A Nanobody Against a PAAR Motif-Containing Protein: A Case Study in Replacements

The target is a PAAR motif-containing protein from Hyphomicrobiales, possibly one domain of it: MHGIARRPVDIAGGNQLSGQQHFVFSEGFEVVVLGDLVQAHGFPPHSPPPPMVHGSPFVFINAIPVCREGHQASCGHATSGSPLVFLET

The starting binder, a nanobody: QVQLQESGGGLVQAGGSLRLSCAASGSISNFLSIGWYRQAPGKLRELVAAIYRGGGTDYADSVKGRFTISRDNAKNTVYLQMNSLKAEDTAVYYCNALKAKYYYAEHYWGQGTQVTVSS

A model of the two together, with the target as the first chain:
Amino acid sequence: MHGIARRPVDIAGGNQLSGQQHFVFSEGFEVVVLGDLVQAHGFPPHSPPPPMVHGSPFVFINAIPVCREGHQASCGHATSGSPLVFLET
Amino acid sequence: QVQLQESGGGLVQAGGSLRLSCAASGSISNFLSIGWYRQAPGKLRELVAAIYRGGGTDYADSVKGRFTISRDNAKNTVYLQMNSLKAEDTAVYYCNALKAKYYYAEHYWGQGTQVTVSS
Repeated sequence: MHGIARRPVDIAGGNQLSGQQHFVFSEGFEVVVLGDLVQAHGFPPHSPPPPMVHGSPFVFINAIPVCREGHQASCGHATSGSPLVFLET
Repeated sequence: QVQLQESGGGLVQAGGSLRLSCAASGSISNFLSIGWYRQAPGKLRELVAAIYRGGGTDYADSVKGRFTISRDNAKNTVYLQMNSLKAEDTAVYYCNALKAKYYYAEHYWGQGTQVTVSS
């Protein structure tokens, strides 16, 4: 089980940024979905802000896969996730 | 594969306007996002504006109120209307598209178009 990724508190080398959906929350934070941007955090490929490029095959918001702990941004960093709200692997 | 072709760059005086176009080789209606990035000499590439599948947009603080991103799905083209141009807007402007492939995404870059703002 892996914690759901939340913006802005979770990180994938940089903080999860405001993204594509603004109505589903976990612990008061917006849930991160596939394609949401991560704060730029260094030289390329960590800049410009890399998108999340892996998501859940099972859990979706507006038909967009949800991100959880271990899913990667395009720079290769894996996102952190919630210690309380989990998704299946 | 998605190919992206930018156009509309050039030389313009400060205070002027340009409209950039990004034409995609295929349908853009299902892309998660399409955006404009820019890179000035000696600087890192930065996000300028993005438009998402649901219609939401993001803008860099430095361009809010001056630049507008839009799309025409019938023409598979995304536009960046740039008004009130400043010398600081001088850069190569790149189009980037993010296409979903089930639970993965891939992004594609154009070759860039030069924008030069003279004072």

Every structure here is a computed model, and every statement about binding is a computational prediction, not a measurement. Residues are numbered sequentially along each chain.

1. The first step made a single replacement, Leu32 to Phe, in the binder's first binding loop (CDR1). Leu32 had packed against Leu34 and Ile64 of the target, an apolar contact between aliphatic side chains. Binding to the target was assessed for the Phe32 variant, which was predicted to bind far less strongly than the parent sequence. The parent sequence was kept. The model gave no reliable placement for the new residue, so there were no new contacts to read. Phenylalanine is also apolar, so its larger, flat ring may simply have suited the space less well than leucine did.

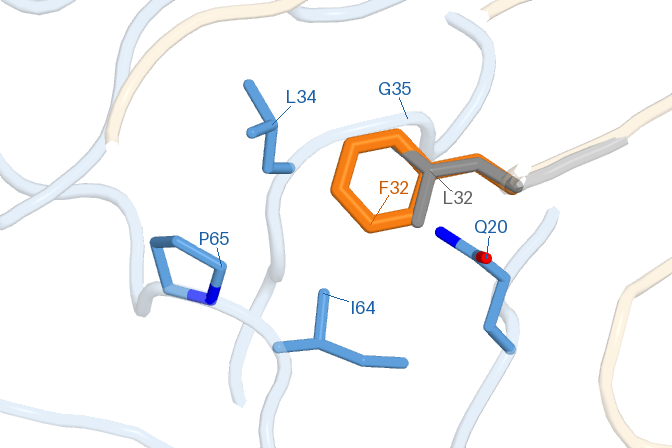
Leu32 to Phe, with the old side chain in gray, the new one in orange and target residues, including Leu34 and Ile64, in blue. In every panel, a dashed line is a polar contact in that particular model; only those that persist from model to model count as bonds in the text.

2. The second step paired Leu32 to Ile with Tyr103 to Gly. Leu32 packed on the target's Leu34 and Ile64. Tyr103, in the long third loop (CDR3), formed a backbone-to-backbone hydrogen bond with Gly55 of the target and laid its side chain on Pro57. Carrying both replacements, the binder was predicted to bind much worse than the parent sequence, which remained in place. Again no dependable pose emerged. Glycine has no side chain to cover Pro57, which probably contributed, but the two changes were made together and their effects cannot be separated.

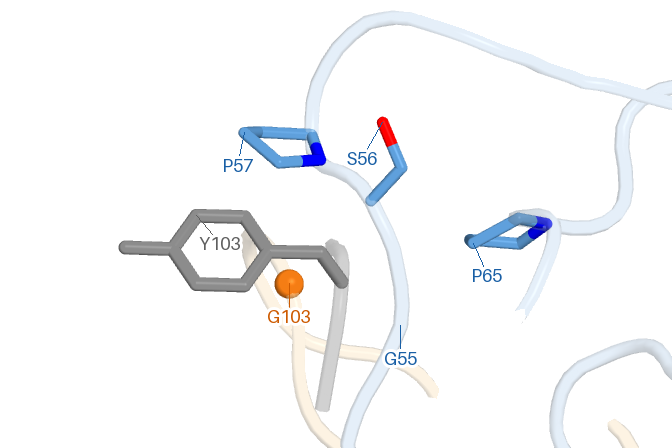
Tyr103 to Gly, near the target's Gly55, Ser56, Pro57 and Pro65.

3. The third step replaced two more CDR3 residues, Ala100 to Gln and Tyr104 to Arg. Ala100 only grazed the target's Leu34, while Tyr104 made marginal contact with Leu34, Val53 and His54. Note: the pair was expected to strengthen the complex with the target, and it became the new parent sequence. In the model, Gln100 packed on Leu34 and its side chain hydrogen-bonded to the backbone of Ala63. Arg104 packed on His54 and hydrogen-bonded to it, and the binder's Tyr103 now also reached Pro65. Longer polar side chains probably turned two weak contacts into firmer ones, though the share owed to each is unknown.

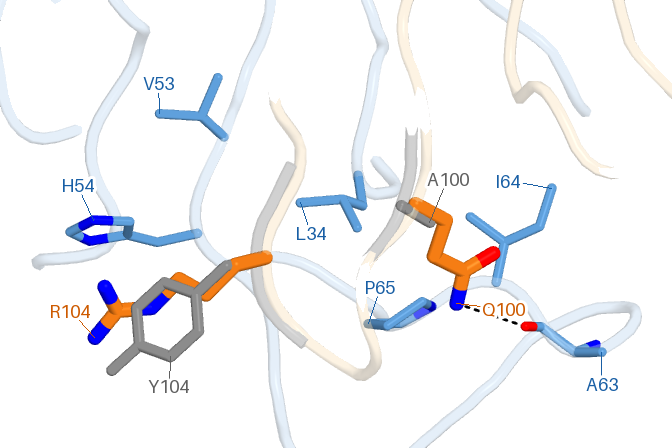
Ala100 to Gln and Tyr104 to Arg, beside the target's Leu34, His54 and Ala63.

4. The next step combined Leu98 to Phe with Arg104 to Lys, both in CDR3. Leu98 packed on Gly35 and Pro51 of the target, and Arg104 held His54 by packing and a hydrogen bond. Binding to the target was assessed for the double variant, and the prediction was that it would bind far less strongly than the parent sequence, which was therefore retained. No confident placement was available for either new residue. Lysine keeps the positive charge of arginine, so charge alone does not account for the loss; the added bulk of phenylalanine is a possible cause, but the pair leaves this open.

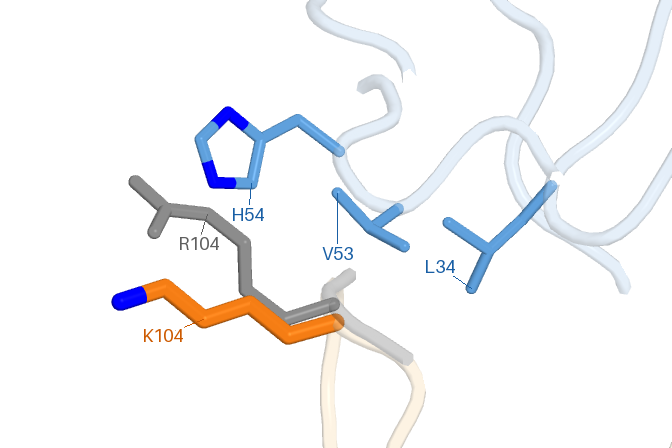
Arg104 to Lys, near the target's Leu34, Val53 and His54.

5. This step made one replacement, His107 to Gln, towards the end of CDR3. His107 had packed on the target's Pro51. Carrying Gln107, the binder was predicted to bind better than the parent sequence, and it took over as the parent. The new side chain packed on the same proline, and no other contact was gained. The listed contacts therefore do not explain the improvement. All that can be said is that an uncharged amide appeared to suit this spot at least as well as an imidazole ring.

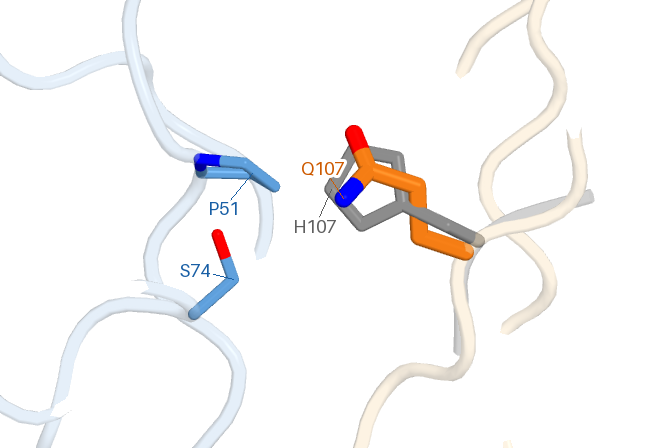
His107 to Gln, beside the target's Pro51 and Ser74.

6. Here Leu98 was replaced by Val, alone. Leu98 packed on the target's Gly35 and Pro51. Note: the replacement was expected to leave the complex with the target about as strong as before, and the parent sequence was not changed. Val98 still packed on Pro51 but no longer on Gly35, while the binder's Arg53, in the second loop (CDR2), came to rest on Ile64. The shorter side chain probably gave up a little contact that was either minor or offset elsewhere.

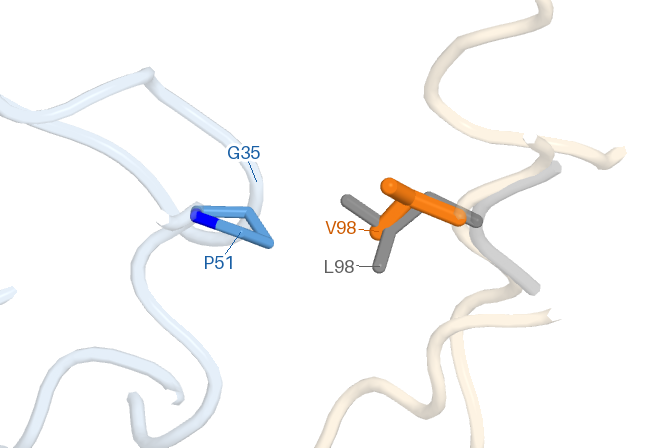
Leu98 to Val, near the target's Gly35 and Pro51.

7. This step joined Leu98 to Trp with Tyr103 to Phe. Leu98 covered Gly35 and Pro51 of the target; Tyr103 kept its backbone hydrogen bond with Gly55 and packed on Pro57 and Pro65. Binding to the target was assessed for this variant, and it was predicted to bind far less strongly than the parent sequence, which stayed. Phe103 preserved all of Tyr103's contacts. Trp98 packed on Pro51, Val53 and Ser74, but contacts elsewhere were disturbed: Leu44 moved from Phe43 to Pro44, Arg45 left Pro48 and Gln107 left Pro51. The bulk of tryptophan may have shifted the binder, although the pair was not tested apart.

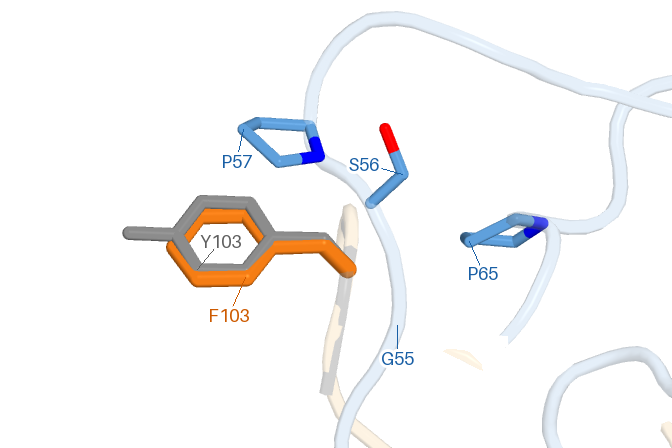
Tyr103 to Phe, facing the target's Gly55, Pro57 and Pro65.

8. A single replacement followed, Tyr103 to Val. Tyr103 was joined to the target's Gly55 through the backbone and packed on Pro57 and Pro65. Carrying Val103, the binder was predicted to bind about as well as the parent sequence, which was carried forward unaltered. The backbone hydrogen bond survived, and valine packed on Gly55, Ser56, Pro57 and Pro65. A compact apolar side chain thus seemed able to stand in for the aromatic ring, which suggests that neither the ring nor its hydroxyl is essential here.

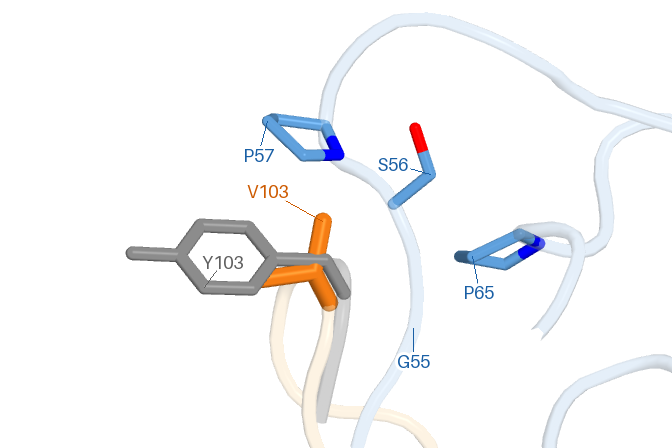
Tyr103 to Val, among the target's Gly55, Ser56, Pro57 and Pro65.

9. This step paired Leu98 to Phe with Tyr103 to Ile. The old residues were placed as before, Leu98 on the target's Gly35 and Pro51, and Tyr103 on Pro57 and Pro65 with its backbone bonded to Gly55. Note: the two replacements together were expected to weaken the complex with the target severely, and the parent sequence was kept. Phe98 packed on Leu37 and Pro51. Ile103 retained the backbone hydrogen bond and packed on Ser56, Pro57 and Pro65. Since the similar valine had been tolerated at 103, the larger ring at 98 is the likelier source of trouble, but this remains an inference.

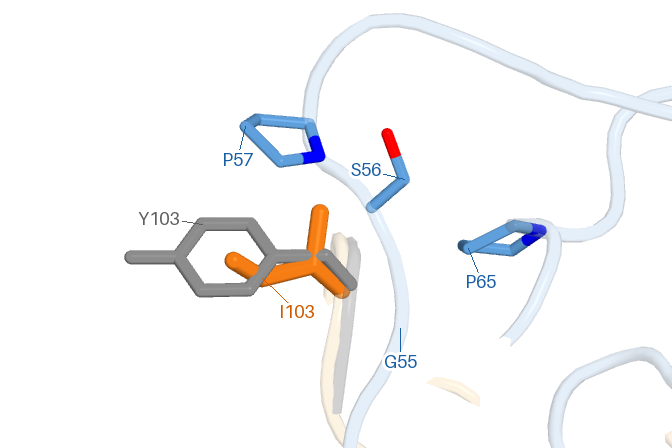
Tyr103 to Ile, among the target's Gly55, Ser56, Pro57 and Pro65.

10. The replacements here were Leu32 to Ile in CDR1 and Asp58 to Tyr in CDR2. Leu32 packed on Leu34 and Ile64 of the target; Asp58 only skimmed Ser18. Binding to the target was assessed for the pair, which was predicted to bind less strongly than the parent sequence, so the parent was retained. Ile32 kept Leu34 but lost Ile64, and Tyr58 had no lasting contact with the target. The branched shape of isoleucine may reach Ile64 less well than leucine, but Tyr58 could equally have contributed.

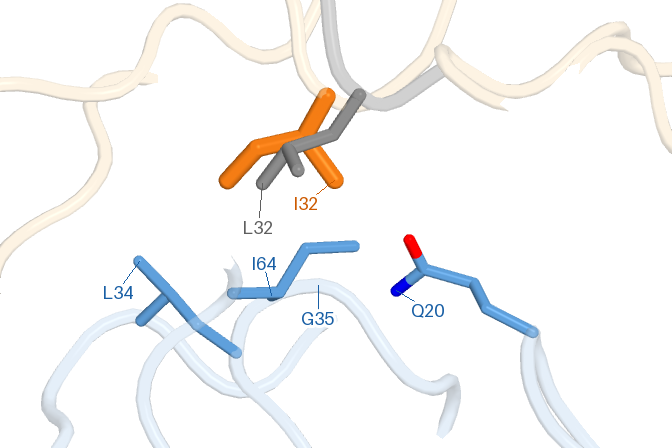
Leu32 to Ile, near the target's Leu34 and Ile64.

11. This step combined Phe31 to Ile in CDR1 with Leu98 to Val in CDR3. Phe31 had no steady contact with the target, while Leu98 packed on Gly35 and Pro51. Carrying both, the binder was predicted to bind better than the parent sequence, and it became the new parent. Ile31 still touched nothing on the target, and Val98 packed on Pro51 alone. Elsewhere, Leu47 settled on Pro49 and Gln107 hydrogen-bonded to Ser74. Because Val98 by itself had made little difference, the gain seems to need Ile31, alone or in combination; its own contacts do not show why.

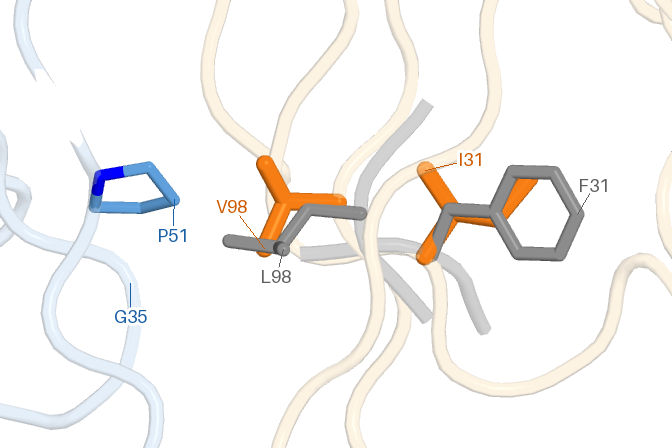
Phe31 to Ile and Leu98 to Val, with the target's Gly35 and Pro51.

12. Two CDR3 residues were replaced, Tyr103 to Phe and Ala105 to Met. Tyr103 had its backbone bond to the target's Gly55 and packed on Pro57 and Pro65. Ala105 packed on Leu34 and Val53 and shared a backbone-to-backbone hydrogen bond with Val53. Note: this pair was expected to weaken the complex with the target greatly, and the parent sequence stood. Phe103 kept every contact of Tyr103. Met105 packed on Leu34, Pro51 and Val53 but lost the backbone hydrogen bond, and Val98 and Gln107 lost their contacts with Pro51 and Ser74. The larger side chain at 105 probably pushed the loop away from its place.

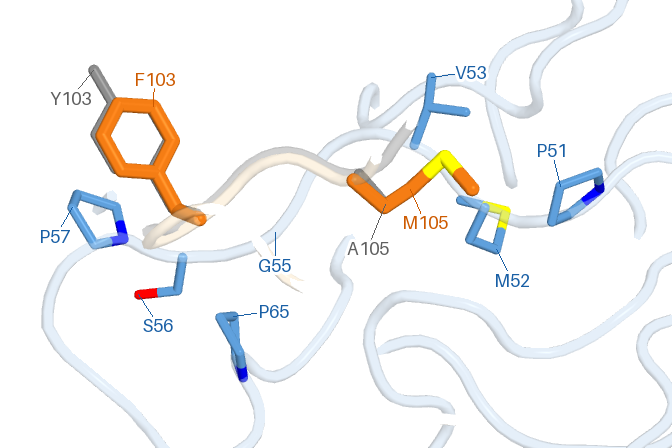
Tyr103 to Phe and Ala105 to Met, near the target's Pro51, Val53, Gly55 and Pro57.

13. The replacements in this step were Gln100 to Val and Arg104 to Trp. Gln100 packed on the target's Leu34 and hydrogen-bonded through its side chain to the backbone of Ala63; Arg104 packed on His54. Binding to the target was assessed for the double variant, which was predicted to bind less strongly than the parent sequence. The parent was not replaced. Val100 still packed on Leu34 but could not form the side-chain hydrogen bond, and Trp104 made only faint contact with Leu34, Val53 and His54. Loss of polar contact is a plausible reason, without a way to divide it between the two positions.

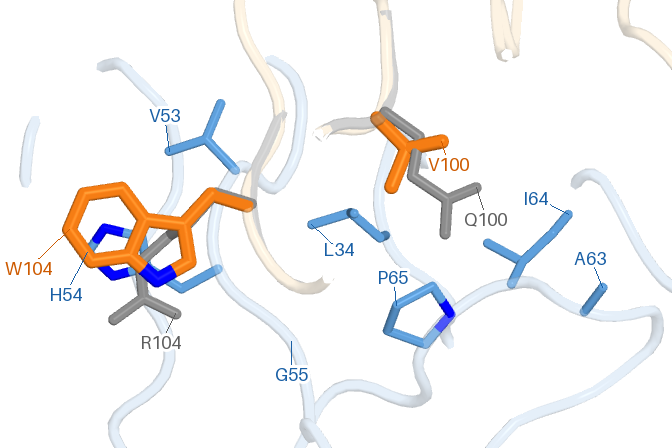
Gln100 to Val and Arg104 to Trp, around the target's Leu34, His54 and Ala63.

14. This step changed Arg53 to Val in CDR2 and Tyr102 to Arg in CDR3. Both old residues sat at the margin: Arg53 lightly touched Asn62, Ala63 and Ile64 of the target, and Tyr102 lightly touched Leu34 and Pro65. Carrying the two replacements, the binder was predicted to bind much like the parent sequence, which was kept. Val53 brushed Ile64 only, and Arg102 touched the same two residues as Tyr102. Gln100 exchanged its hydrogen bond to Ala63 for packing on Pro65. Such light contacts probably left little to lose.

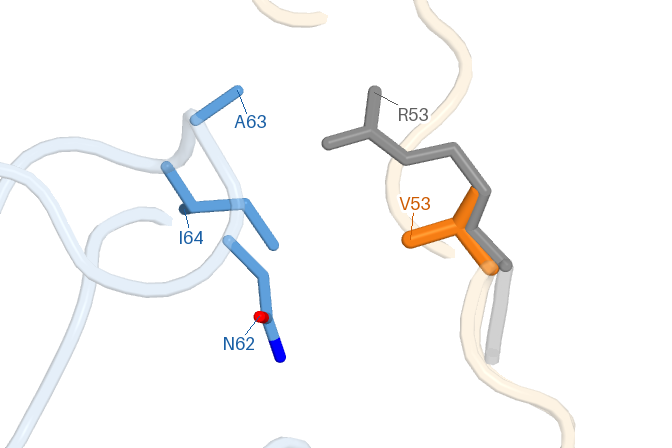
Arg53 to Val, beside the target's Asn62, Ala63 and Ile64.

15. Here Gln100 was replaced by Tyr and Ala105 by Val. Gln100 packed on the target's Leu34 and hydrogen-bonded to the backbone of Ala63; Ala105 packed on Leu34 and Val53, with a backbone hydrogen bond to the latter. Note: the pair was expected to weaken the complex with the target by a wide margin, and the parent sequence was retained. Tyr100 packed on Leu34 and Pro65 without the hydrogen bond. Val105 kept its packing but lost its backbone bond, as did Tyr103 with Gly55, while Leu32 and Val98 came off Leu34 and Pro51. Extra bulk in this close-packed stretch probably displaced the loop.

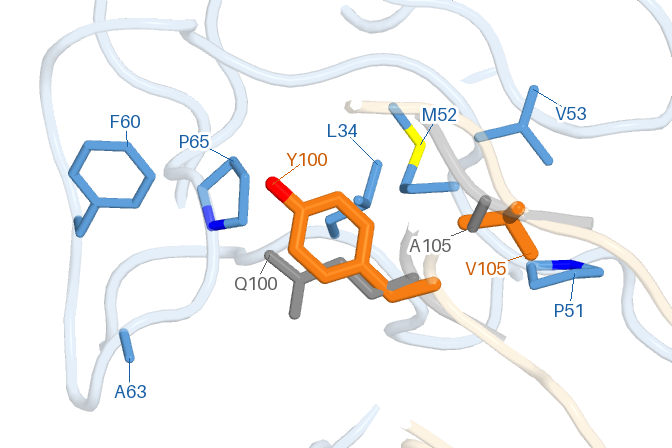
Gln100 to Tyr and Ala105 to Val, near the target's Leu34, Val53, Ala63 and Pro65.

16. This step replaced Leu32 by Asp and, in CDR2, Tyr52 by Ile. Leu32 packed on Leu34 and Ile64 of the target, and Tyr52 on Gly19 and Gln20. Binding to the target was assessed for the variant, and it was predicted to bind far less strongly than the parent sequence, which remained unchanged. Neither new residue had a reliable placement. A negative charge facing two aliphatic side chains is unfavorable chemistry and a likely factor, though the loss of Tyr52 may have added to it.

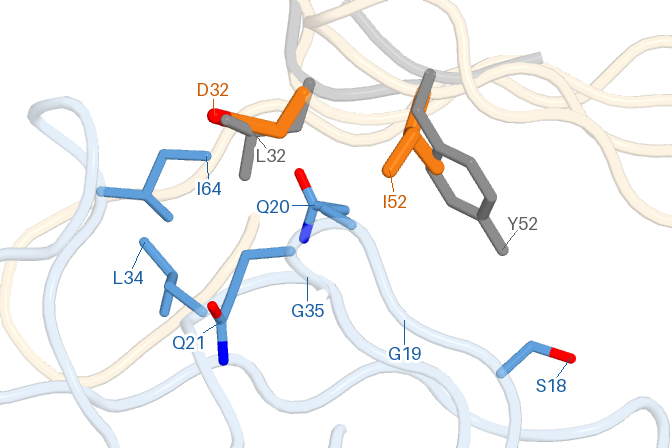
Leu32 to Asp and Tyr52 to Ile, laid onto the earlier design's pose near the target's Gly19, Gln20, Leu34 and Ile64.

17. The replacements were Asp58 to Phe and Gln100 to Ile. In the parent sequence Asp58 now hydrogen-bonded to the target's Ser18, and Gln100 packed on Leu34 with its side chain bonded to the backbone of Ala63. Carrying both, the binder was predicted to bind worse than the parent sequence, which was kept. Phe58 barely met Ser18, and Ile100 packed on Leu34 and Pro65. Tyr102 gained packing on Pro57 and a hydrogen bond to its backbone, but Leu32 lost Leu34. Two apolar side chains had replaced two hydrogen-bonding ones, which probably outweighed the new contacts.

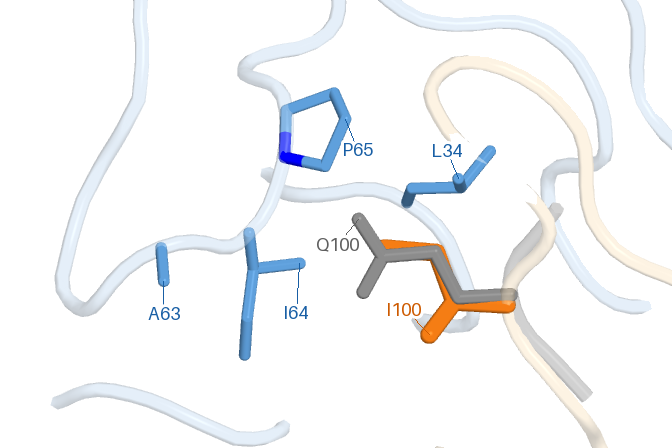
Gln100 to Ile, near the target's Leu34, Ala63 and Pro65.

The best design overall was the one formed in step 11. It differs from the starting binder by Phe31 to Ile, Leu98 to Val, Ala100 to Gln, Tyr104 to Arg and His107 to Gln, and it is predicted to bind far more strongly than that binder.

The final sequence: QVQLQESGGGLVQAGGSLRLSCAASGSISNILSIGWYRQAPGKLRELVAAIYRGGGTDYADSVKGRFTISRDNAKNTVYLQMNSLKAEDTAVYYCNAVKQKYYRAEQYWGQGTQVTVSS

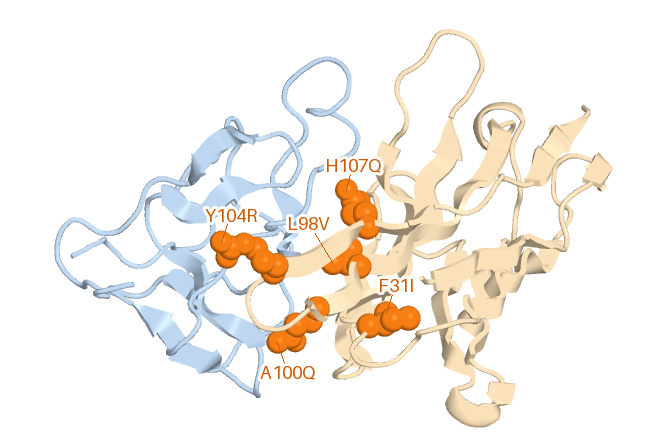
The whole final complex, with the target in pale blue, the binder in pale orange and the side chains that differ from the start as orange spheres.

What this target wants from a binder

The predictions favor a binder that covers an apolar, proline-rich surface closely and adds a few polar contacts at its edges. At position 32 they favor leucine, against Leu34 and Ile64 of the target: phenylalanine alone was strongly disfavored, and isoleucine and aspartate appeared only in pairs that lost. At 98, valine or leucine is favored on Pro51; phenylalanine and tryptophan fell in every pair that carried them, which points to a limit on size without proving it.

Position 105 appears to need a small residue. Alanine fits against Leu34 and Val53 while its backbone bonds to Val53, and that bond vanished in both pairs that enlarged it. Position 103 is more forgiving: valine matched tyrosine, provided that the backbone bond to Gly55 and the cover over Pro57 and Pro65 remained.

Among polar positions, glutamine is favored at 100, where it can pack on Leu34 and bond to the backbone of Ala63, and at 107, beside Pro51 and Ser74. Arginine at 104 suits His54, and aspartate at 58 can bond to Ser18. The evidence for 58, 100 and 104 comes only from paired replacements, so it is suggestive. Positions 53 and 102 seem tolerant, having been changed together with little effect.

Tyr52, on Gly19 and Gln20, is best kept, although its one replacement came with another. So are the framework residues Tyr37, Arg45 and Trp109 on Pro48, Leu44 on Phe43 and Leu47 on Pro49, which were never varied. The predictions advise against bulky side chains at 98 and 105, a charge at 32, and trading the hydrogen-bonding side chains at 58 and 100 for apolar ones.